Substitutions in a minibinder against a putative glycosyl transferase

Target, from Gammaproteobacteria: MSALLQRQKRAQALPTPFVSVVCPTYNRREFLPYLLYIWQYQDYPADKRELIILDDSPASNADLIAMMSDPSQPNVRYIHSPERLVLGQKRNMLNELATGEYIICFDDDGLLRAE

Starting binder, 69 residues: GLHLRLSPRLREAMPDTPERRAQFRAAERLMNRLQAGLDLYARVPEENRFERSRAAVFADFQRRFRELQ

The two are predicted to dock like this:
């Protein structure tokens, strides 16, 4: 009887897959704090997800990412390319970096651009 | 927008089971919540994203995003 109840409870608590969220970005420094806040406040287990940001802005935003990062959310990865890349190249690089069983991809890097 | 896909490394080896469909739906829920936040950000006026009352605008966004969830 107890074993049946535990099997039922385990079936209801199926493991969540590891998910990589991959974000190409260009000249969107003002967006990054918003992205990190959206990322931080999720009900998806923090140890089952990662955010990978590939930024080919002329200047790195690593300082902002470091300042805005929450130590309790350790799976934020930031990569700066000093060279401007074509979006397809950025997507290919992000796909190679992603470790998740599922990948959530941004459709483009400039929908929310700042000038 | 956002789109969700299975990692290429795993696509051919993964059976279509109730467990896999449940896992896909869990990932989809994460995507939908991310998209809701991005949609809310898109409604922030561009002038407020950079300069005037930026701290207050960001605080208001944070409150609104928490209420969406």

The binder's N-terminal strand pairs with the target's edge strand around Ile103 and Cys105. Its second helix covers target Tyr102, Ile104 and Phe106, and its third lies against the target helix bearing Tyr34, Tyr37 and Ile38. All structures and binding effects here are computed, not measured, and may be mistaken. Substitutions always refer to the binder, and each design is compared with the working design, the best up to that point.

The first design carries A27F, at a second-helix alanine that touches target Tyr102. Predicted binding goes down, and the starting binder is kept. Phe27 also reaches target Val19 and Ile104, but the binder moves and its strand loses a backbone hydrogen bond to target Cys105. The ring probably needs more room than this spot offers.

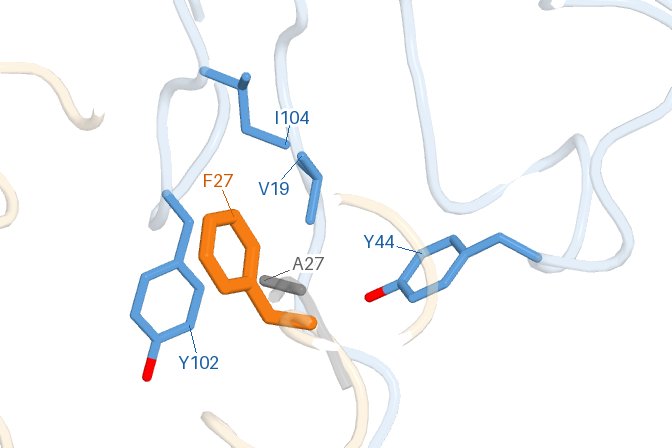
A27F with target Val19, Tyr44, Tyr102 and Ile104, showing the old side chain in gray, the new one in orange and the target's residues in blue. Here and below, any dashes link polar atoms that lie close in one sampled model; some don't hold up in repeat predictions, and the text doesn't count them.

L4I/A22L changes a strand leucine resting on target Tyr102 and Ile104, and a second-helix alanine with no lasting target contact. Under this pair, the modelled interface becomes neither stronger nor weaker, and neither is kept. Ile4 has the same partners and Leu22 finds none, as might be expected of a conservative exchange and a change outside the interface.

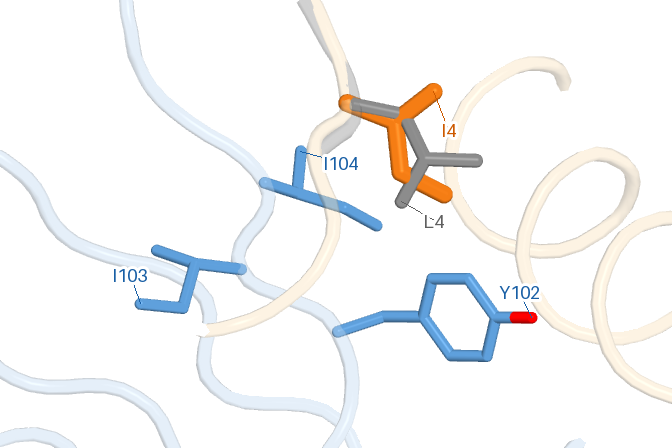
L4I with target Tyr102, Ile103 and Ile104.

Q62M/F65M alters the third helix, where Gln62 meets target Tyr37 and Phe65 meets target Tyr37, Ile38 and Tyr41. The model says the pair leaves the interface about as strong, so the working design stands. Both methionines retain those contacts, suggesting that a flexible nonpolar chain can cover this patch as well as a ring.

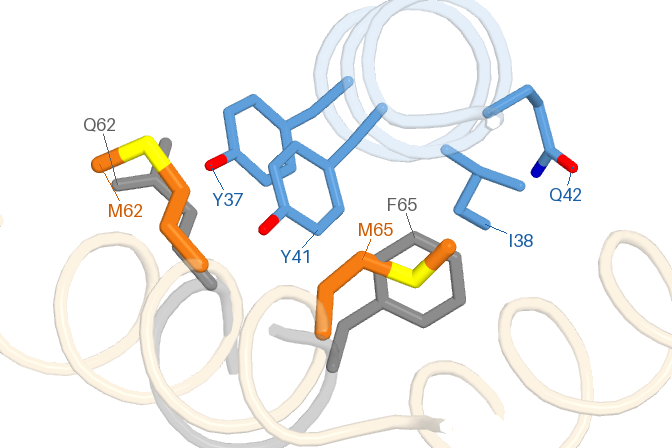
Q62M and F65M with target Tyr37, Ile38, Tyr41 and Gln42.

Y41M replaces a second-helix tyrosine lying against target Phe31, Tyr34 and Leu112. Once it is made, the binder is predicted to grip the target more tightly, and this becomes the working design. Met41 touches target Phe31, Tyr34 and Leu111, while binder Val44 and Pro45 gain contact with target Tyr34 and Phe31, respectively. Although some contacts elsewhere lapse, the slimmer side chain may let this end of the helix settle against the target's aromatic rings.

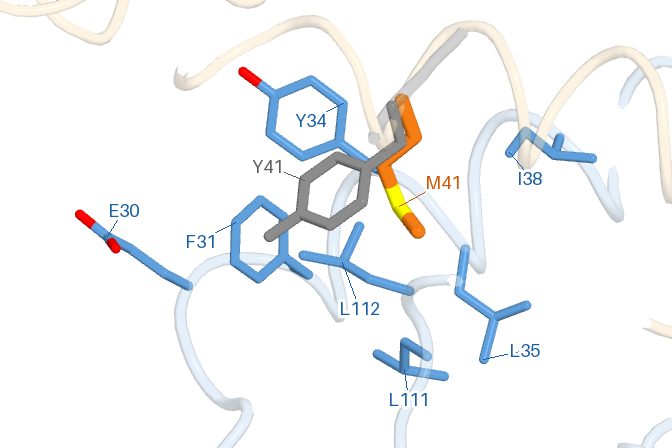
Y41M with target Phe31, Tyr34, Leu111 and Leu112.

R5F/Q69I changes the binder's last residue, which has no regular partner, and strand residue Arg5, which hydrogen-bonds to target Asn95 and touches target Ile103 and Cys105. Given these, the binder is expected to bind no differently, and they are dropped. Phe5 loses the Asn95 bond but preserves the backbone pairing with Ile103, and Ile69 reaches target Tyr41. The arginine's bond seems dispensable, unless the new contact offsets its loss.

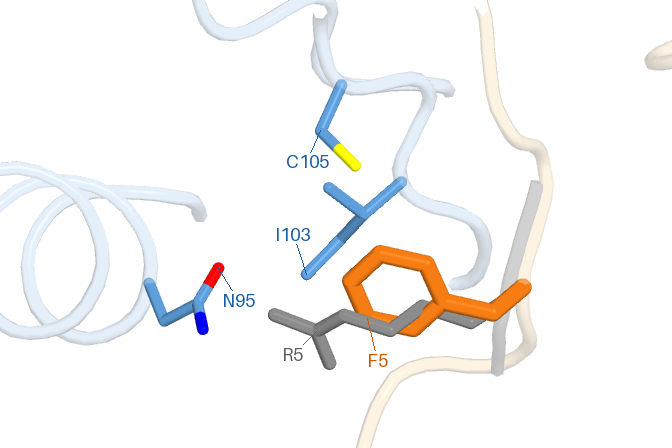
R5F with target Asn95, Ile103 and Cys105.

G37I/F58W replaces a second-helix glycine that only grazes target Ile38, and a third-helix phenylalanine set among target Pro33, Tyr34, Tyr37 and Met68. Predicted binding falls sharply, and the pair is discarded. Ile37 now contacts target Ile38, but Trp58 keeps only Tyr34. Either enlargement could be holding the helices away from the target, and this design cannot separate them.

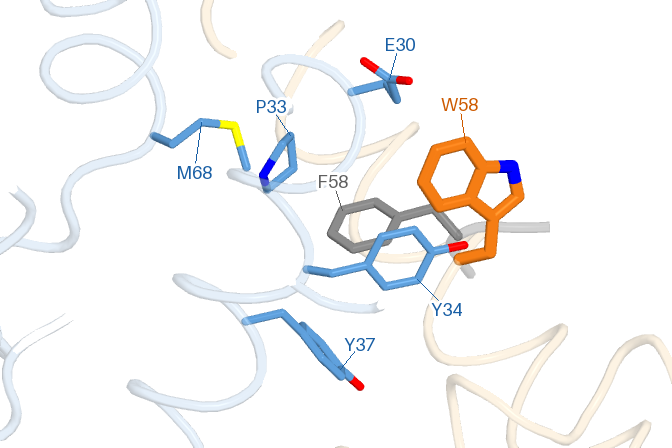
F58W with target Pro33, Tyr34, Tyr37 and Met68.

L4V/G37F shortens the strand leucine over target Tyr102 and Ile104 and enlarges the glycine beside target Ile38. Under these substitutions, the modelled interface becomes much weaker, and neither is kept. Val4 no longer reaches Tyr102. Phe37 meets target Tyr34 and Ile38, while binder Met41 loses target Leu111. Crowding at position 37 is a plausible cause, though the shorter valine may contribute.

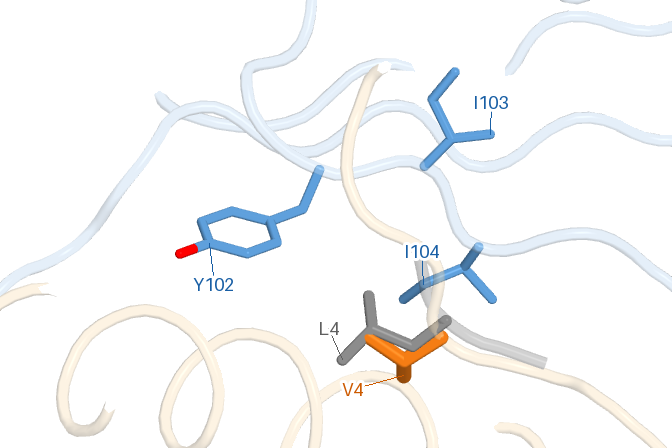
L4V with target Tyr102, Ile103 and Ile104.

Q23L/F24W/G37I lies wholly in the second helix, where Gln23 touches target Pro15, Pro17 and Tyr102, Phe24 touches Tyr102, and Gly37 sits near target Ile38. The model says the set greatly weakens the interface, so it is set aside. Leu23 and Trp24 retain their partners and Ile37 presses on Ile38, but the binder is displaced, with its Met41 and Pro45 leaving target Phe31. Bulk at position 37 is again the suspect, though it is not tested alone.

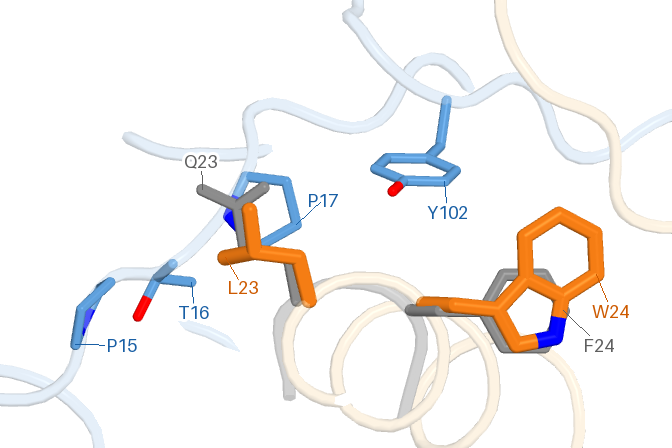
Q23L and F24W with target Pro15, Thr16, Pro17 and Tyr102.

M31W/L38S changes second-helix residues that contact target Ile104 and Phe106, respectively. Once they are made, the predicted grip is about as tight as before, and the working design stands. Each new residue keeps its partner. Binder His3 loses its hydrogen bond to target Asp107, while binder Leu34 regains target Ile104. Both positions appear tolerant, although opposing effects could be cancelling.

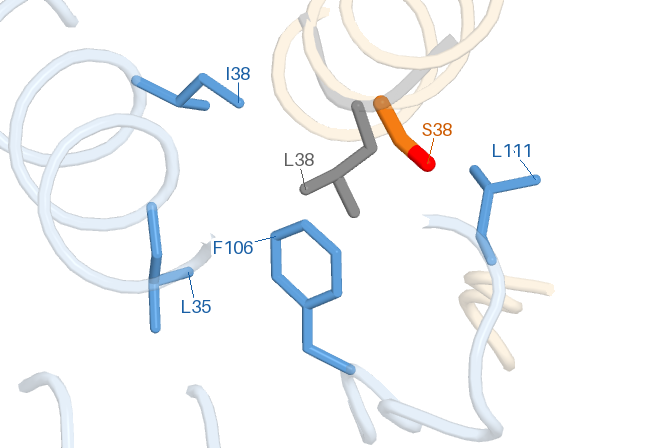
L38S with target Leu35, Ile38, Phe106 and Leu111.

S7A/A26I alters the serine just past the strand, whose backbone bonds to target Glu101, and a second-helix alanine that only brushes target Pro15, Pro17 and Tyr44. With this pair, the binder is expected to bind better, and both are carried forward. Ala7 preserves the backbone bond and adds target Ile103, while Ile26 rests on Pro17 and Tyr44. Binder Arg20 and Gln23 also gain hydrogen bonds to target Tyr102 and Pro15, respectively. Isoleucine may fill a gap between two rings, but either substitution could supply the benefit.

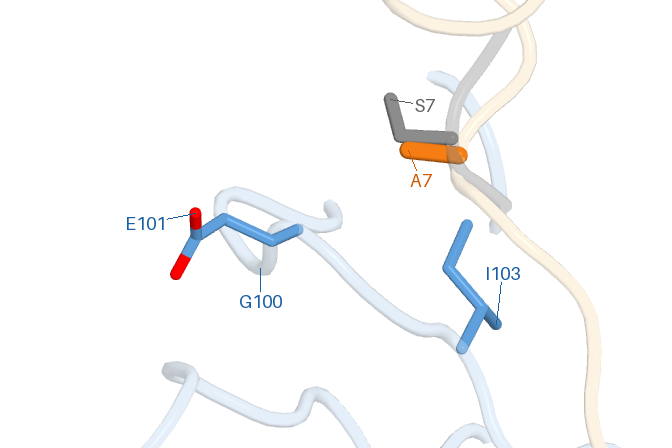
S7A with target Gly100, Glu101 and Ile103.

L2M/P8D/G37Y replaces the strand leucine on target Ile104 and Phe106, a first-helix proline at the fringe of target Ile103, and the glycine near target Ile38. Predicted binding drops steeply, and the set is discarded. Met2 trades Ile104 for target Phe31, Asp8 meets target Tyr102, and Tyr37 of the binder meets Ile38. The binder sits differently, losing backbone bonds to target Cys105 and Asp107. Disrupted strand pairing is a likely cost, and any of the three changes could cause it.

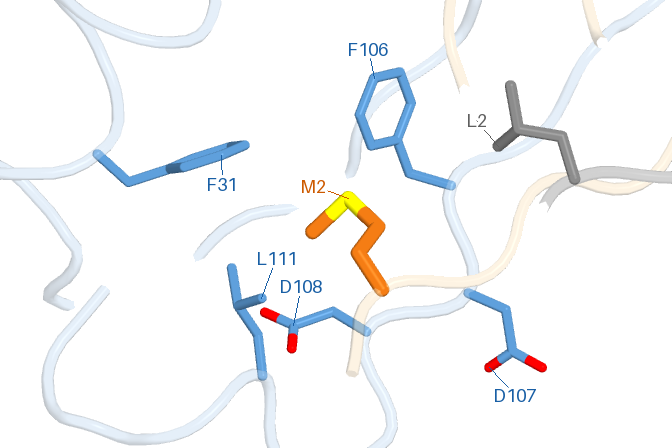
L2M with target Phe31, Phe106 and Asp107, the old binder overlaid on the new pose.

L10W/I26M/Q62F changes one residue in each helix: Leu10 touches target Glu101, Ile26 touches target Pro17 and Tyr44, and Gln62 touches target Tyr37. Under this set, the modelled interface becomes far weaker, and none is kept. Trp10 and Phe62 hold the same partners, while Met26 exchanges Tyr44 for target Leu14. Binder Leu4 loses target Ile104, and binder Arg9 its bond to target Gly100. The large tryptophan may disturb the strand region, or the loss of the Tyr44 contact may matter.

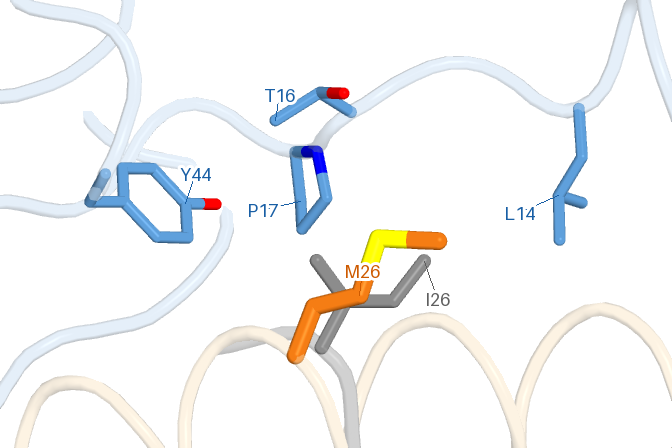
I26M with target Leu14, Thr16, Pro17 and Tyr44.

In G1D/R33S/R66F, the N-terminal glycine bonds through its backbone to target Asp107 and Asp109, second-helix Arg33 contacts target Tyr41 and Gln42, and third-helix Arg66 hydrogen-bonds to target Tyr37. The model says these substitutions weaken the interface, so they are dropped. Asp1 puts a negative charge beside Asp107, Ser33 bonds to Gln42, and Phe66 has no lasting partner. Charge repulsion is a reasonable explanation, though the loss of either arginine may add to it.

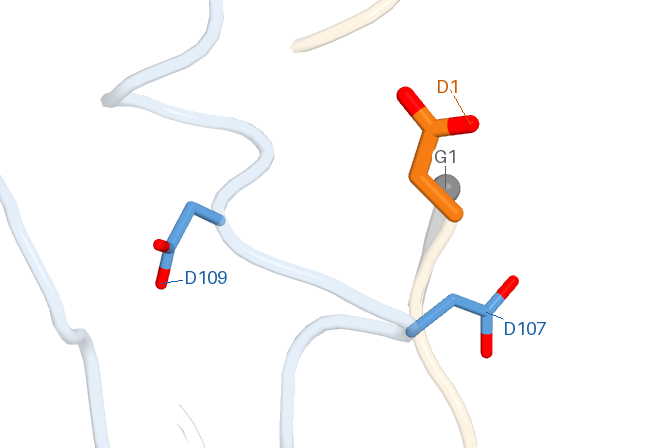
G1D with target Asp107 and Asp109.

R5E/P45L/F65H replaces the strand arginine paired with target Ile103, a second-helix proline on target Phe31, and the phenylalanine on target Tyr37, Ile38 and Tyr41. Once these are made, the binder is predicted to hold the target more tightly, and all three enter the working design. Glu5 maintains the pairing and touches target Cys105, Leu45 spans Phe31 and target Tyr34, and His65 gives up Tyr41. Binder Arg33 also forms a salt bridge with target Asp43. Leucine may cover the aromatic patch better and suit a helix better than proline, but its share of the gain is unknown.

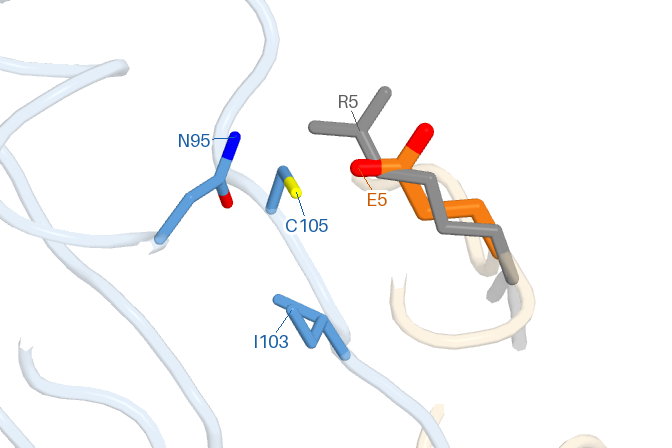
R5E with target Asn95, Ile103 and Cys105.

A42Y/F61V changes a second-helix alanine in marginal contact with target Leu112, and a third-helix phenylalanine against target Tyr34, Tyr37 and Ile38. Given this pair, the binder is expected to bind worse, and the working design stands. Tyr42 bonds to the Leu112 backbone and reaches target Arg113, but Val61 retains only Tyr34. The added peripheral contacts probably do not repay the lost coverage of the target helix.

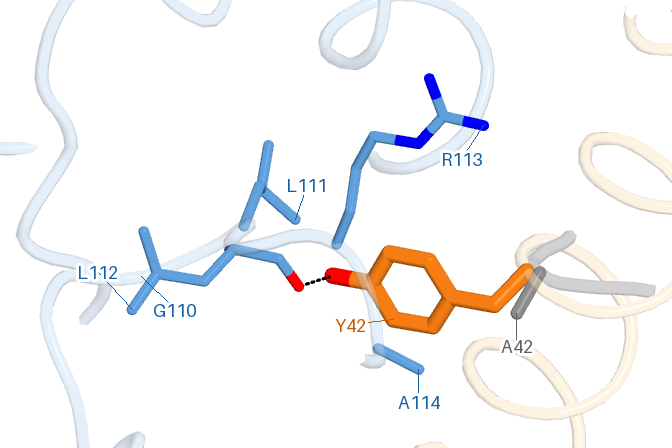
A42Y with target Leu111, Leu112 and Arg113.

L6E/R66Y replaces a strand leucine on target Tyr102 and the arginine bonded to target Tyr37. Predicted binding stays put, and neither is adopted. Glu6 still lies against Tyr102, presumably through its methylene groups, while Tyr66 makes no consistent contact. The Arg66 bond therefore seems minor, which points toward G1D or R33S as the cause of the earlier decline with G1D/R33S/R66F.

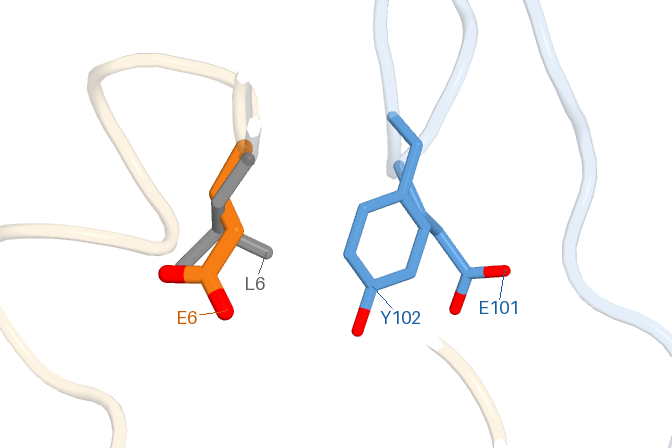
L6E with target Glu101 and Tyr102.

M41L changes the second-helix methionine, now touching target Tyr34 and Leu112. Under this substitution, the modelled interface is neither stronger nor weaker, and methionine is retained. Leu41 contacts target Phe31 and Tyr34, while binder Leu45 loses both. The two leucines may compete for the same surface, leaving no net gain.

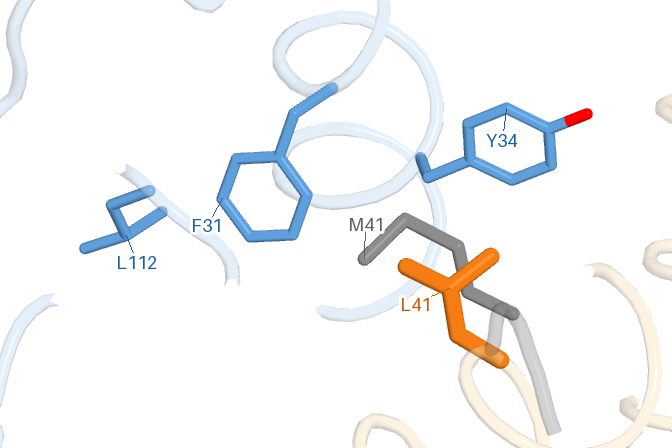
M41L with target Phe31, Tyr34 and Leu112.

The best design overall carries R5E/S7A/A26I/Y41M/P45L/F65H. It is predicted to bind far better than the starting binder, and its interface is modelled with confidence.

Final binder: GLHLELAPRLREAMPDTPERRAQFRIAERLMNRLQAGLDLMARVLEENRFERSRAAVFADFQRRHRELQ

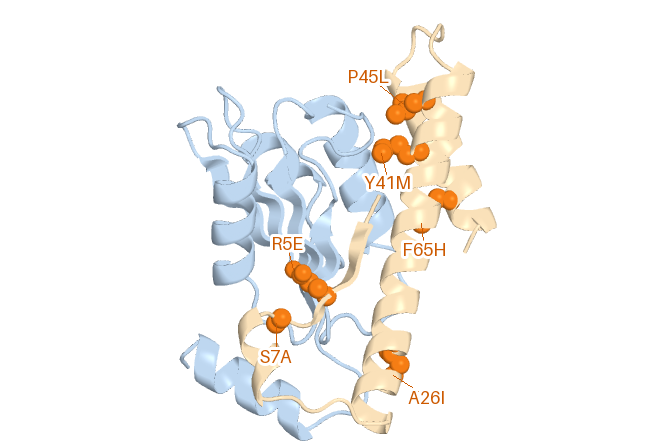
The final complex, with the target pale blue, the binder pale orange and side chains that differ from the start as orange spheres.

The predictions favor a binder whose residues 1, 3, 5 and 7 pair through the backbone with target Asp107, Cys105, Ile103 and Glu101. Around this strand, binder Leu2, Leu4, Phe24, Leu30 and Leu34 form a nonpolar layer over target Val19, Val21, Tyr102, Ile104 and Phe106. Binder positions 5, 6, 31, 38, 65 and 66 appear to tolerate varied side chains.

They also favor medium-sized nonpolar side chains at binder positions 41 and 45, facing the target's Phe31 and Tyr34 patch, and at position 26, facing target Pro17 and Tyr44. Phenylalanines at 58 and 61 appear to suit the target helix, and Arg33 complements target Asp43. Of the gains, only that from Y41M is isolated.

The models argue against a bulky ring at binder position 27 and, less certainly, an acid at position 1. Glycine is the favored choice at 37, since every design that enlarges it, always alongside other substitutions, is predicted to bind far worse.